The target is a TY-Chap central domain-containing protein from the Bacteroidota/Chlorobiota group.

Target sequence: MNDNNNIKATIDKVNAILKKNFPGHLSFGDGTFTITRGSSSIMVSVKDFVRSETIIECVANVVTGANVTPDLMKFLLRKNVELHFGAFGLLFDDTITYSHSITGSNLDENELITTVSSVGFIADYYDDVIVEMAGGKRAADAGIEL

Starting minibinder: MTRKEKIRKLERLLKRAIRMYKEAKKKNDDKDASQIKQFILQLKSLIQNRKFIQGIYDELDENQ

A model of the two together, with the target as the first chain:
């Protein structure tokens, strides 16, 4: 079975799980989806990985425009150790993200639901914490101001 | 897939998302329009990040 069949199967399974469990989701085609939870927007992307495996990446933007000090960096890194899974990250423009990826070839429905819900929850919970600490704007507020 | 090819794939996705946004606005579907707009902003940030990284690699290649 070639890699195209594996990614198509994963996309179909993700689509079915999101339709059943996240009725407000939108699909953009080719295995990209968006889910809104509170103020957070979670991008879910199905991609090829290695050795016929697939990956499902779940990413939320948390804060834009924060002052990235050593104290903020330590806070984020220490939270990455404290939290059960996922990680805060930093884009080149210092946008703070929260993300987690799971493999897709043997995807369990609860695994995807838990990942999407947890990424959304953590992004929403910590956006105000980070803004208080380091300034900037919640990702949701940046979109409103356009 | 190369970094450049990944960027082009994301740019195609962005064009599709913009079309979907315009359709939602035309239908006065404010909930979908708002959701698609947030996705577009997130996707633009991702594309800019990947282009920045690609620009660094392009400069390294030119200095050889």
């Amino acid at each position: 079975m070639n890699d195209n069949n594996n990614i198509k199967a994963t996309i179909d399974k993700v689509n079915a799980i999101l339709k059943k469990n996240f009725p407000g989701h939108l699909s953009f085609g080719d295995g990209t989806f968006t889910i809104t939870r509170g103020s957070s927007s979670i991008m879910v992307s199905v991609k090829d990985f290695v050795r016929s495996e697939t990956i499902i990446e779940c990413v939320a933007n948390v804060v834009t425009g924060a002052n990235v000090t050593p104290d903020l960096m330590k806070f984020l890194l220490r939270k990455n150790v404290e939290l059960h899974f996922g990680a805060f990250g930093l884009l080149f423009d210092d946008t703070i993200t929260y993300s987690h990826s799971i493999t897709g070839s043997n995807l369990d429905e609860n695994e995807l639901i838990t990942t999407v819900s947890s990424v959304g929850f953590i992004a929403d919970y910590y956006d105000d914490v980070i803004v208080e600490m380091a300034g900037g704007k919640r990702a949701a507020d940046a979109g409103i101001e356009l | 897939m190369t970094r450049k090819e990944k960027i082009r794939k994301l740019e195609r996705l962005l064009k599709r998302a913009i079309r979907m946004y315009k359709e939602a606005k035309k239908k006065n579907d404010d909930k979908d329009a708002s959701q698609i707009k947030q996705f577009i902003l997130q996707l633009k940030s991702l594309i800019q990040n990947r282009k920045f990284i690609q620009g660094i690699y392009d400069e390294l290649d030119e200095n050889q």

All complexes described here are computer models, and the binding outcomes are predictions drawn from them, not measurements.

## Mutant 1

With the starting sequence as the working design, L13F+K37Y sharply lowers predicted affinity. Binder F13 meets target F28 and T32 as leucine did, and Y37 newly reaches target I144 and L146. However, binder A17 and L43 lose contact with target F28 and M43, respectively, suggesting that the added bulk unsettles the fit.

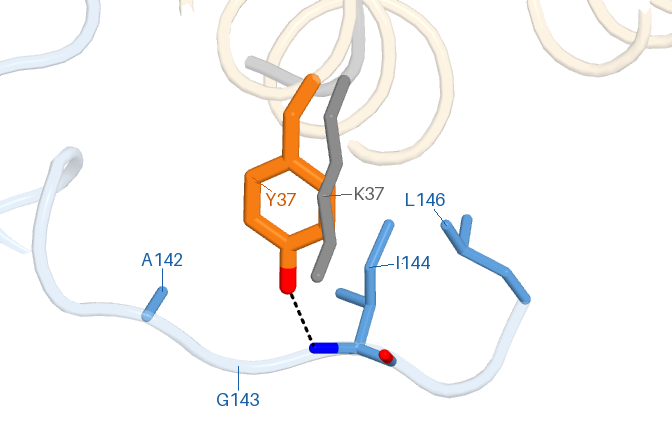
K37Y beside target I144 and L146, with the old side chain gray, the new one orange and target residues blue. Dashes in these pictures mark polar contacts in a single prediction; only those that persist from model to model count as bonds in the text.

## Mutant 2

Relative to the working design, F39V+Q42T+S45R makes the modeled interaction much weaker. Binder F39 spans target F28, T32, T34 and M43, whereas valine reaches only F28 and T34. Threonine at 42 gives up target N61 and a hydrogen bond to the V59 backbone. New contacts from binder R45 to target L91 and T95 apparently cannot offset these losses.

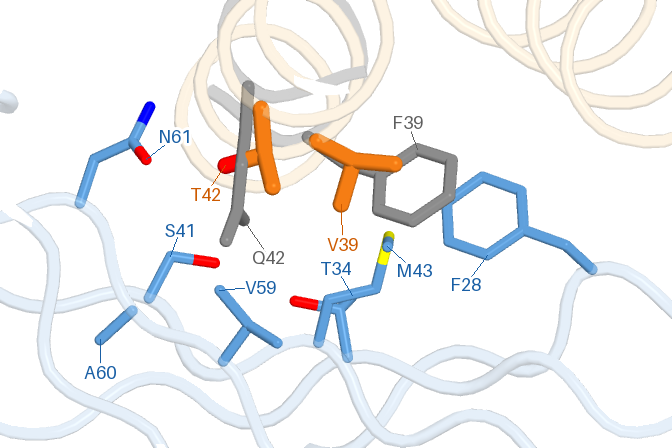
F39V+Q42T with target F28, T34, M43, V59 and N61.

## Mutant 3

K37A+N49Q against the working design gives the predicted advantage to the working design. Binder A37 gains contact with target I144. The longer amide at 49 lies against target L91 and F92 but loses asparagine's hydrogen bond to the F92 backbone, a possible cause.

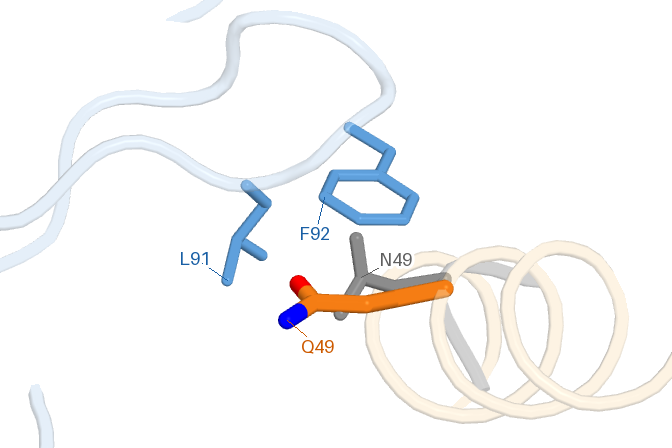
N49Q beside target L91 and F92.

## Mutant 4

The next model carries R16N+F39L, which appears to leave binding unaffected and is not kept. Binder N16 loses arginine's hydrogen bond to the target F28 backbone. Leucine at 39 still bridges target F28 and M43, which may be the essential job of this hydrophobic position.

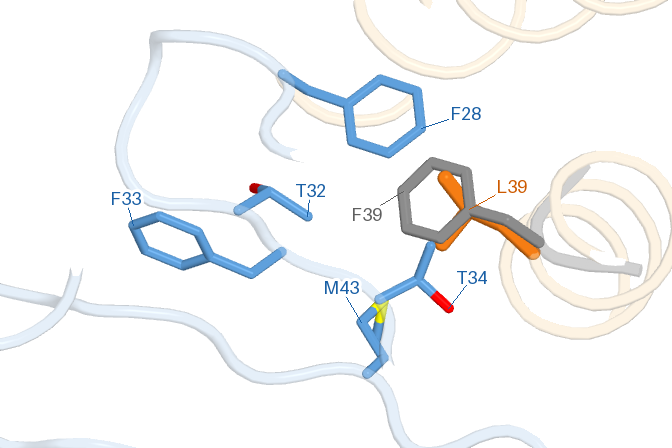
F39L with target F28, T32, T34 and M43.

## Mutant 5

In the presence of D32P+F39E, predicted binding is greatly diminished. No reliable placement of the binder emerges, so new contacts are unknown. Proline may distort the binder's second helix, and glutamate would bring a charge to the nonpolar patch at target F28 and M43.

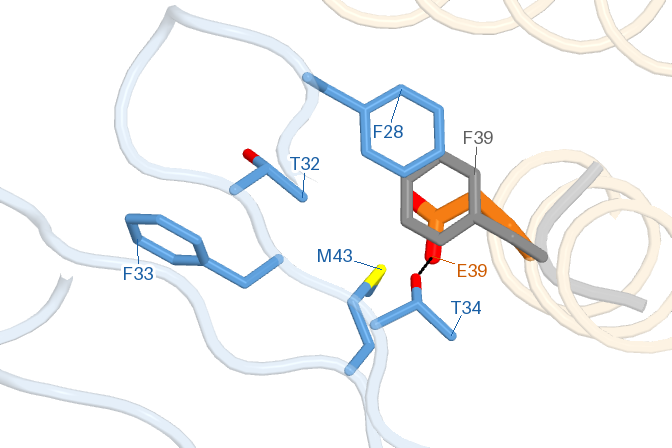
F39E with target F28, T32, T34 and M43.

## Mutant 6

A17L+F39Y+L41I is predicted to bind far less strongly than the working design. The docking is again too uncertain to interpret. Binder A17 and F39 both rest against target F28, where a larger side chain or an added hydroxyl may fit poorly.

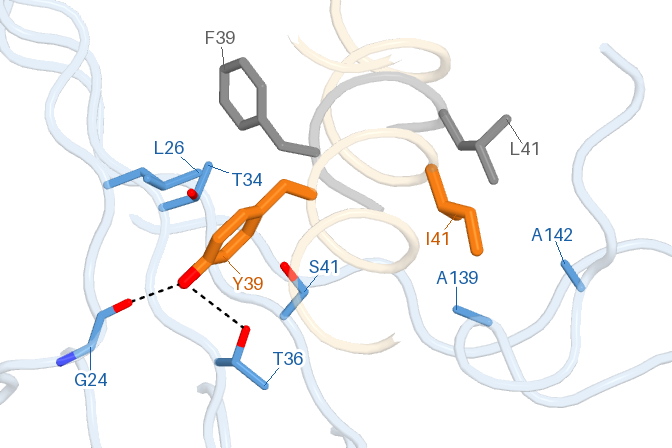
F39Y+L41I with target L26, T34, T36, S41 and A142.

## Mutant 7

Taking the working design as the baseline, L13H+D32E+Q48M greatly lowers predicted affinity. Binder H13 keeps leucine's contacts and adds hydrogen bonds to target D30 and T32, M48 reaches target F92, and E32 finds no lasting partner. As with F13, binder A17 and L43 disengage, hinting that a ring at 13 disturbs the fit.

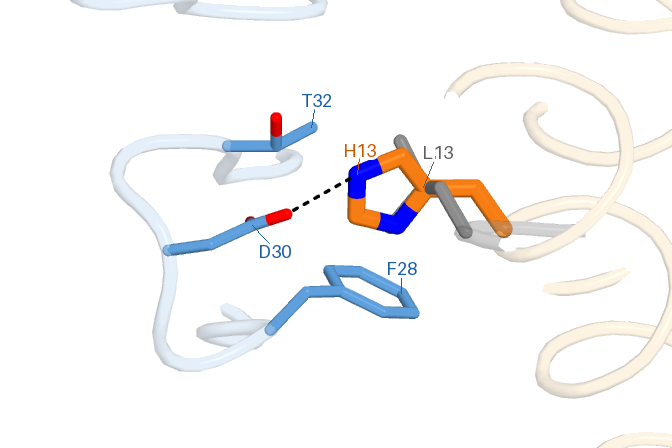
L13H with target F28, D30 and T32.

## Mutant 8

Compared with the working design, Q35F+Q38S makes the predicted interaction much weaker. Binder Q35 hydrogen-bonds to target T36 and the backbones of G24 and T34. Phenylalanine covers more of this surface but cannot make those bonds, and a new one from binder S38 to the target S41 backbone seems insufficient compensation.

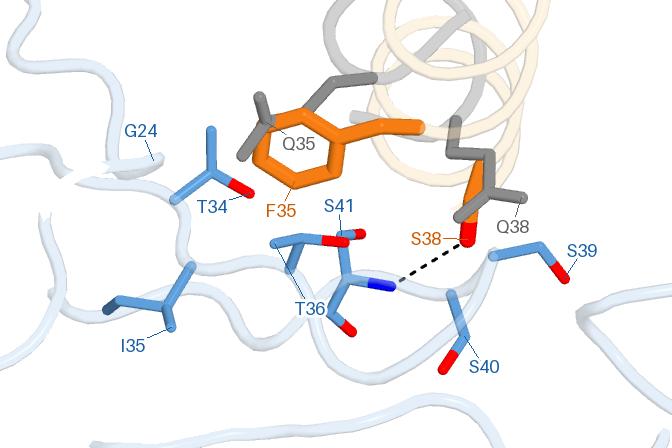
Q35F+Q38S with target G24, T34, T36, S40 and S41.

## Mutant 9

Between L41V+N49M and the working design, the prediction strongly favors the working design. Valine at 41 shifts contact from target G143 to I144. Methionine at 49 touches target F92 but loses L91 and, like glutamine, the bond to the F92 backbone, again suggesting that this bond matters.

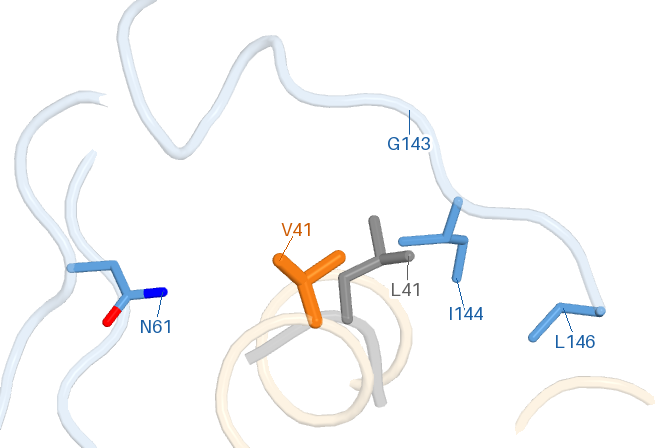
L41V near target G143 and I144.

## Mutant 10

Modeled here is K6E+R16N, which appears to enhance binding and becomes the working design. Binder K6 had no stable partner, whereas glutamate forms a salt bridge with target K47. N16 only grazes target F28, while binder S45 gains a hydrogen bond to target D93. The salt bridge is a plausible contributor, although it is not tested alone.

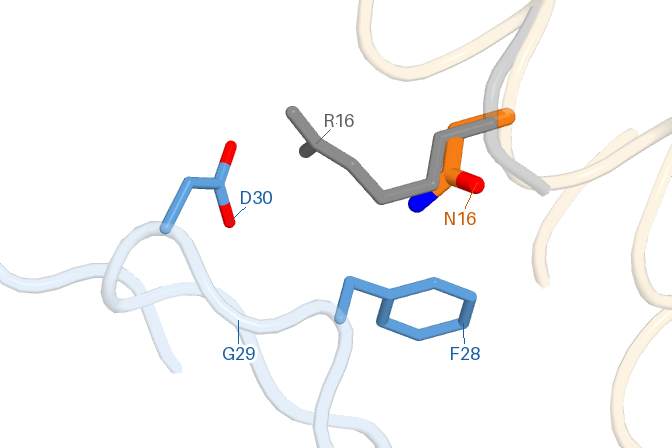
R16N beside target F28, G29 and D30.

## Mutant 11

With A17E+Q35K+F39Y present, modeled binding is severely diminished. The model cannot settle on a bound arrangement. Possible causes include a charge beside target F28, disruption of the binder Q35 hydrogen bonds, and tyrosine at 39, which also appears in the poorly docked mutant 6.

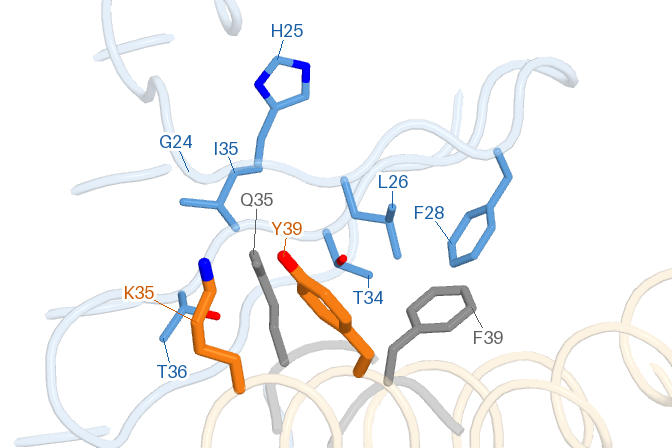
Q35K+F39Y with target G24, L26, F28, T34 and T36.

## Mutant 12

L43Y+F52V+I53V is expected to bind much less strongly than the working design. Binder Y43 still meets target M43, and both valines still meet target F92. Smaller side chains may cover F92 less well, and tyrosine may crowd binder Q42, which loses target M43.

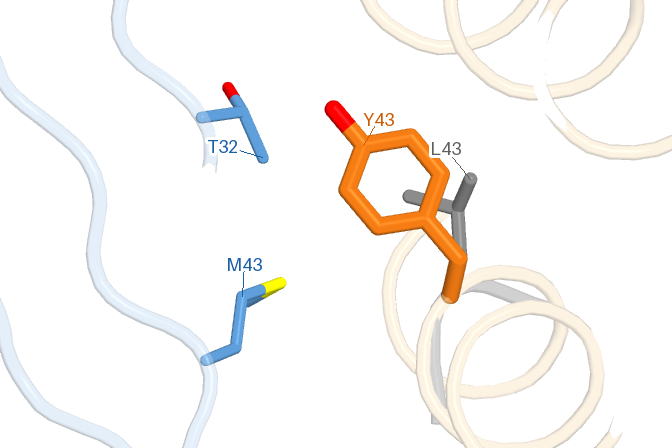
L43Y beside target T32 and M43.

## Mutant 13

Against the working design, E6K+L41I+S45A keeps predicted affinity near baseline and is not adopted. The salt bridge to target K47 and the hydrogen bond to target D93 disappear, while binder I41 retains target G143 and I144. Neither polar link therefore seems essential, which tempers the explanation for mutant 10.

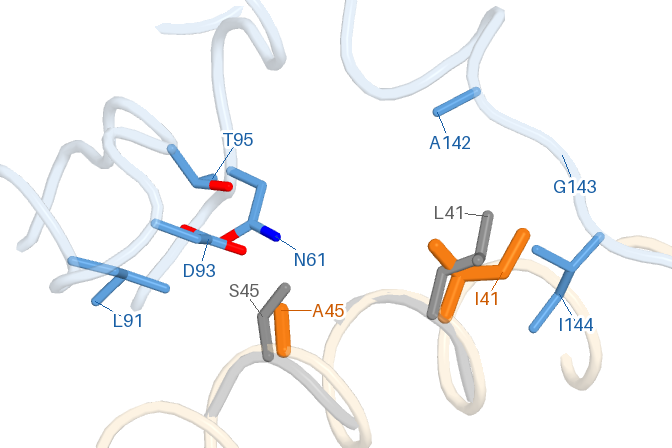
L41I+S45A with target D93, T95, G143 and I144.

## Mutant 14

Relative to the working design, L41Y+N49H makes the predicted interaction stronger, and both replacements are carried forward. Binder Y41 keeps target A142 and G143 but loses I144. Histidine at 49 preserves the bond to the target F92 backbone, unlike glutamine or methionine, and also lies against L91 and F92. That pairing may explain the gain.

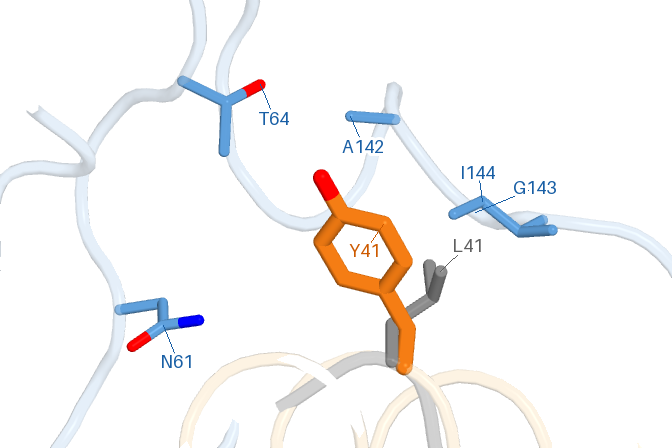
L41Y with target N61, A142, G143 and I144.

## Mutant 15

K9R+Q38M against the working design is a predicted tie, so neither replacement is kept. Binder R9 forms a salt bridge with target D30, which lysine only brushed, but approaches the positive target K47, so the effects may cancel. Methionine at 38 adds target A140 to the existing S41 contact.

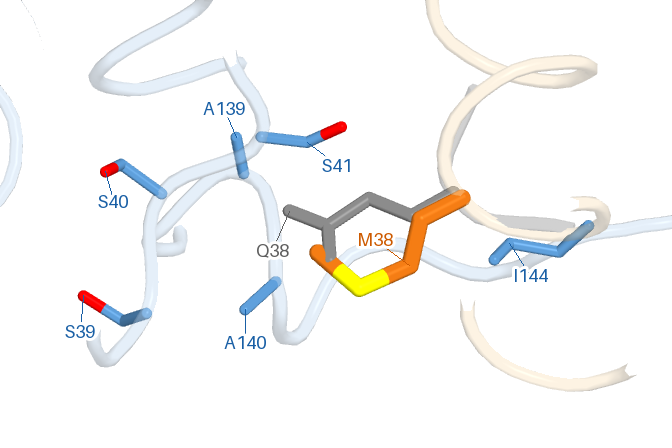
Q38M near target S41 and A140.

## Mutant 16

This model carries K9R+Y41L+Q42L, which appears to enhance binding and becomes the working design. Binder R9 now hydrogen-bonds to target T32, S45 and the D30 backbone, and the restored L41 regains target I144. Leucine at 42 trades a bond to the target V59 backbone for nonpolar contact with M43, V59 and N61. Since K9R brought no net gain in mutant 15, L42 is the likelier contributor.

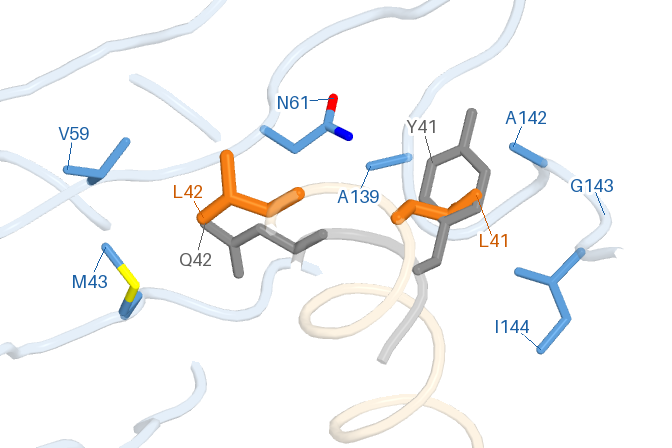
Y41L+Q42L with target M43, V59, N61, A142 and I144.

## Mutant 17

In the presence of L13E+L42F, computed binding is greatly diminished. Binder E13 hydrogen-bonds to target T32 but abandons F28 and sits near the negative D30, probably a repulsive pairing. Binder F42 keeps leucine's partners, while R9 loses its hydrogen bonds to the target.

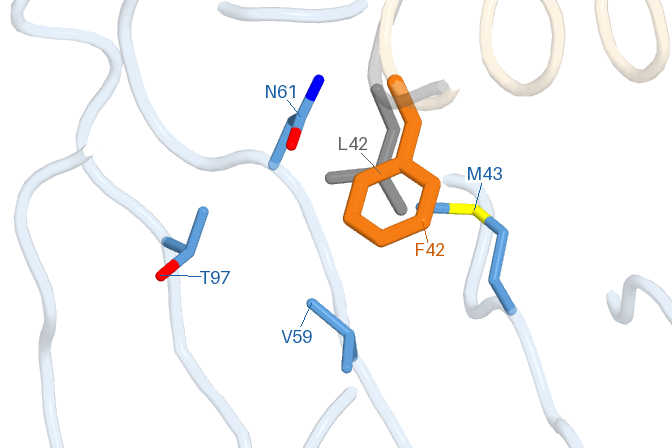
L42F with target M43, V59, N61 and T97.

## Mutant 18

Q38K+L42F is predicted to bind less strongly than the working design. Binder Q38 now bonds to the target S39 and S41 backbones, whereas lysine merely touches target A140. Binder F42 shifts from target M43 toward A60 and T97. Both mutants containing F42 lose hydrogen bonds from binder R9, so the ring may displace the binder.

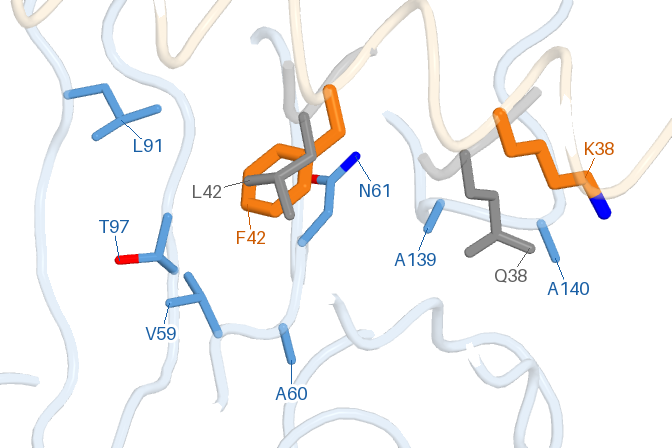
Q38K+L42F with target V59, A60, N61, T97 and A140.

## Mutant 19

With the working design as the baseline, R9K+I53L leaves predicted affinity about level and is not adopted. Binder K9 keeps the bond to the target D30 backbone and exchanges those to T32 and S45 for one to the V46 backbone. Leucine at 53 meets target F92 as isoleucine did. Both positions seem to tolerate close substitutes.

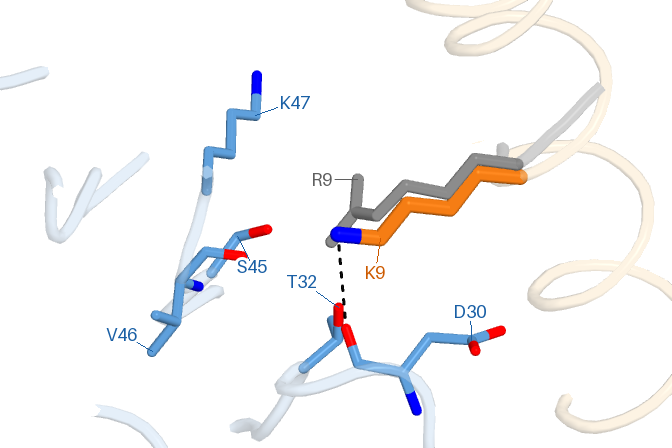
R9K with target D30, T32, S45, V46 and K47.

## Final design

The best design is mutant 16, which differs from the start by K6E+K9R+R16N+Q42L+N49H. It is predicted to bind far more strongly than the start, with a confidently modeled interface.

Final sequence: MTRKEEIRRLERLLKNAIRMYKEAKKKNDDKDASQIKQFILLLKSLIQHRKFIQGIYDELDENQ

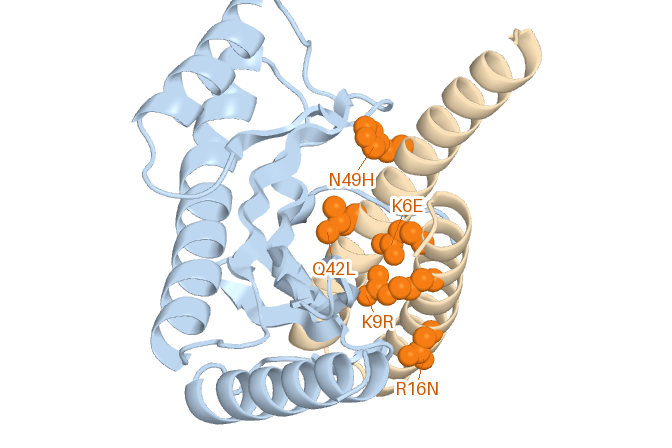
The final complex, with the target pale blue, the binder pale orange and side chains that differ from the start as orange spheres.

## What the target wants

The predictions favor hydrophobic side chains of suitable size over target F28, M43 and V59: leucine at binder 13 and 42, alanine at 17, and phenylalanine or perhaps leucine at 39. At target F92, they favor large nonpolar residues at binder 52 and 53, and a residue at 49 that bonds to the backbone, preferably histidine.

Glutamines at binder 35 and 38 supply hydrogen bonds to the target backbone around G24, T34, S39 and S41. Arginine or lysine at binder 9 suits target D30, and glutamate at 6 complements target K47 but seems dispensable. Binder 41 accepts leucine, isoleucine or tyrosine.

Because every mutant combines replacements, individual effects remain inferences. With that caveat, the predictions disfavor rings at binder 13, 35 and 42, acidic residues at 13, 17 and 39, valine or tyrosine at 39, and proline in the second helix.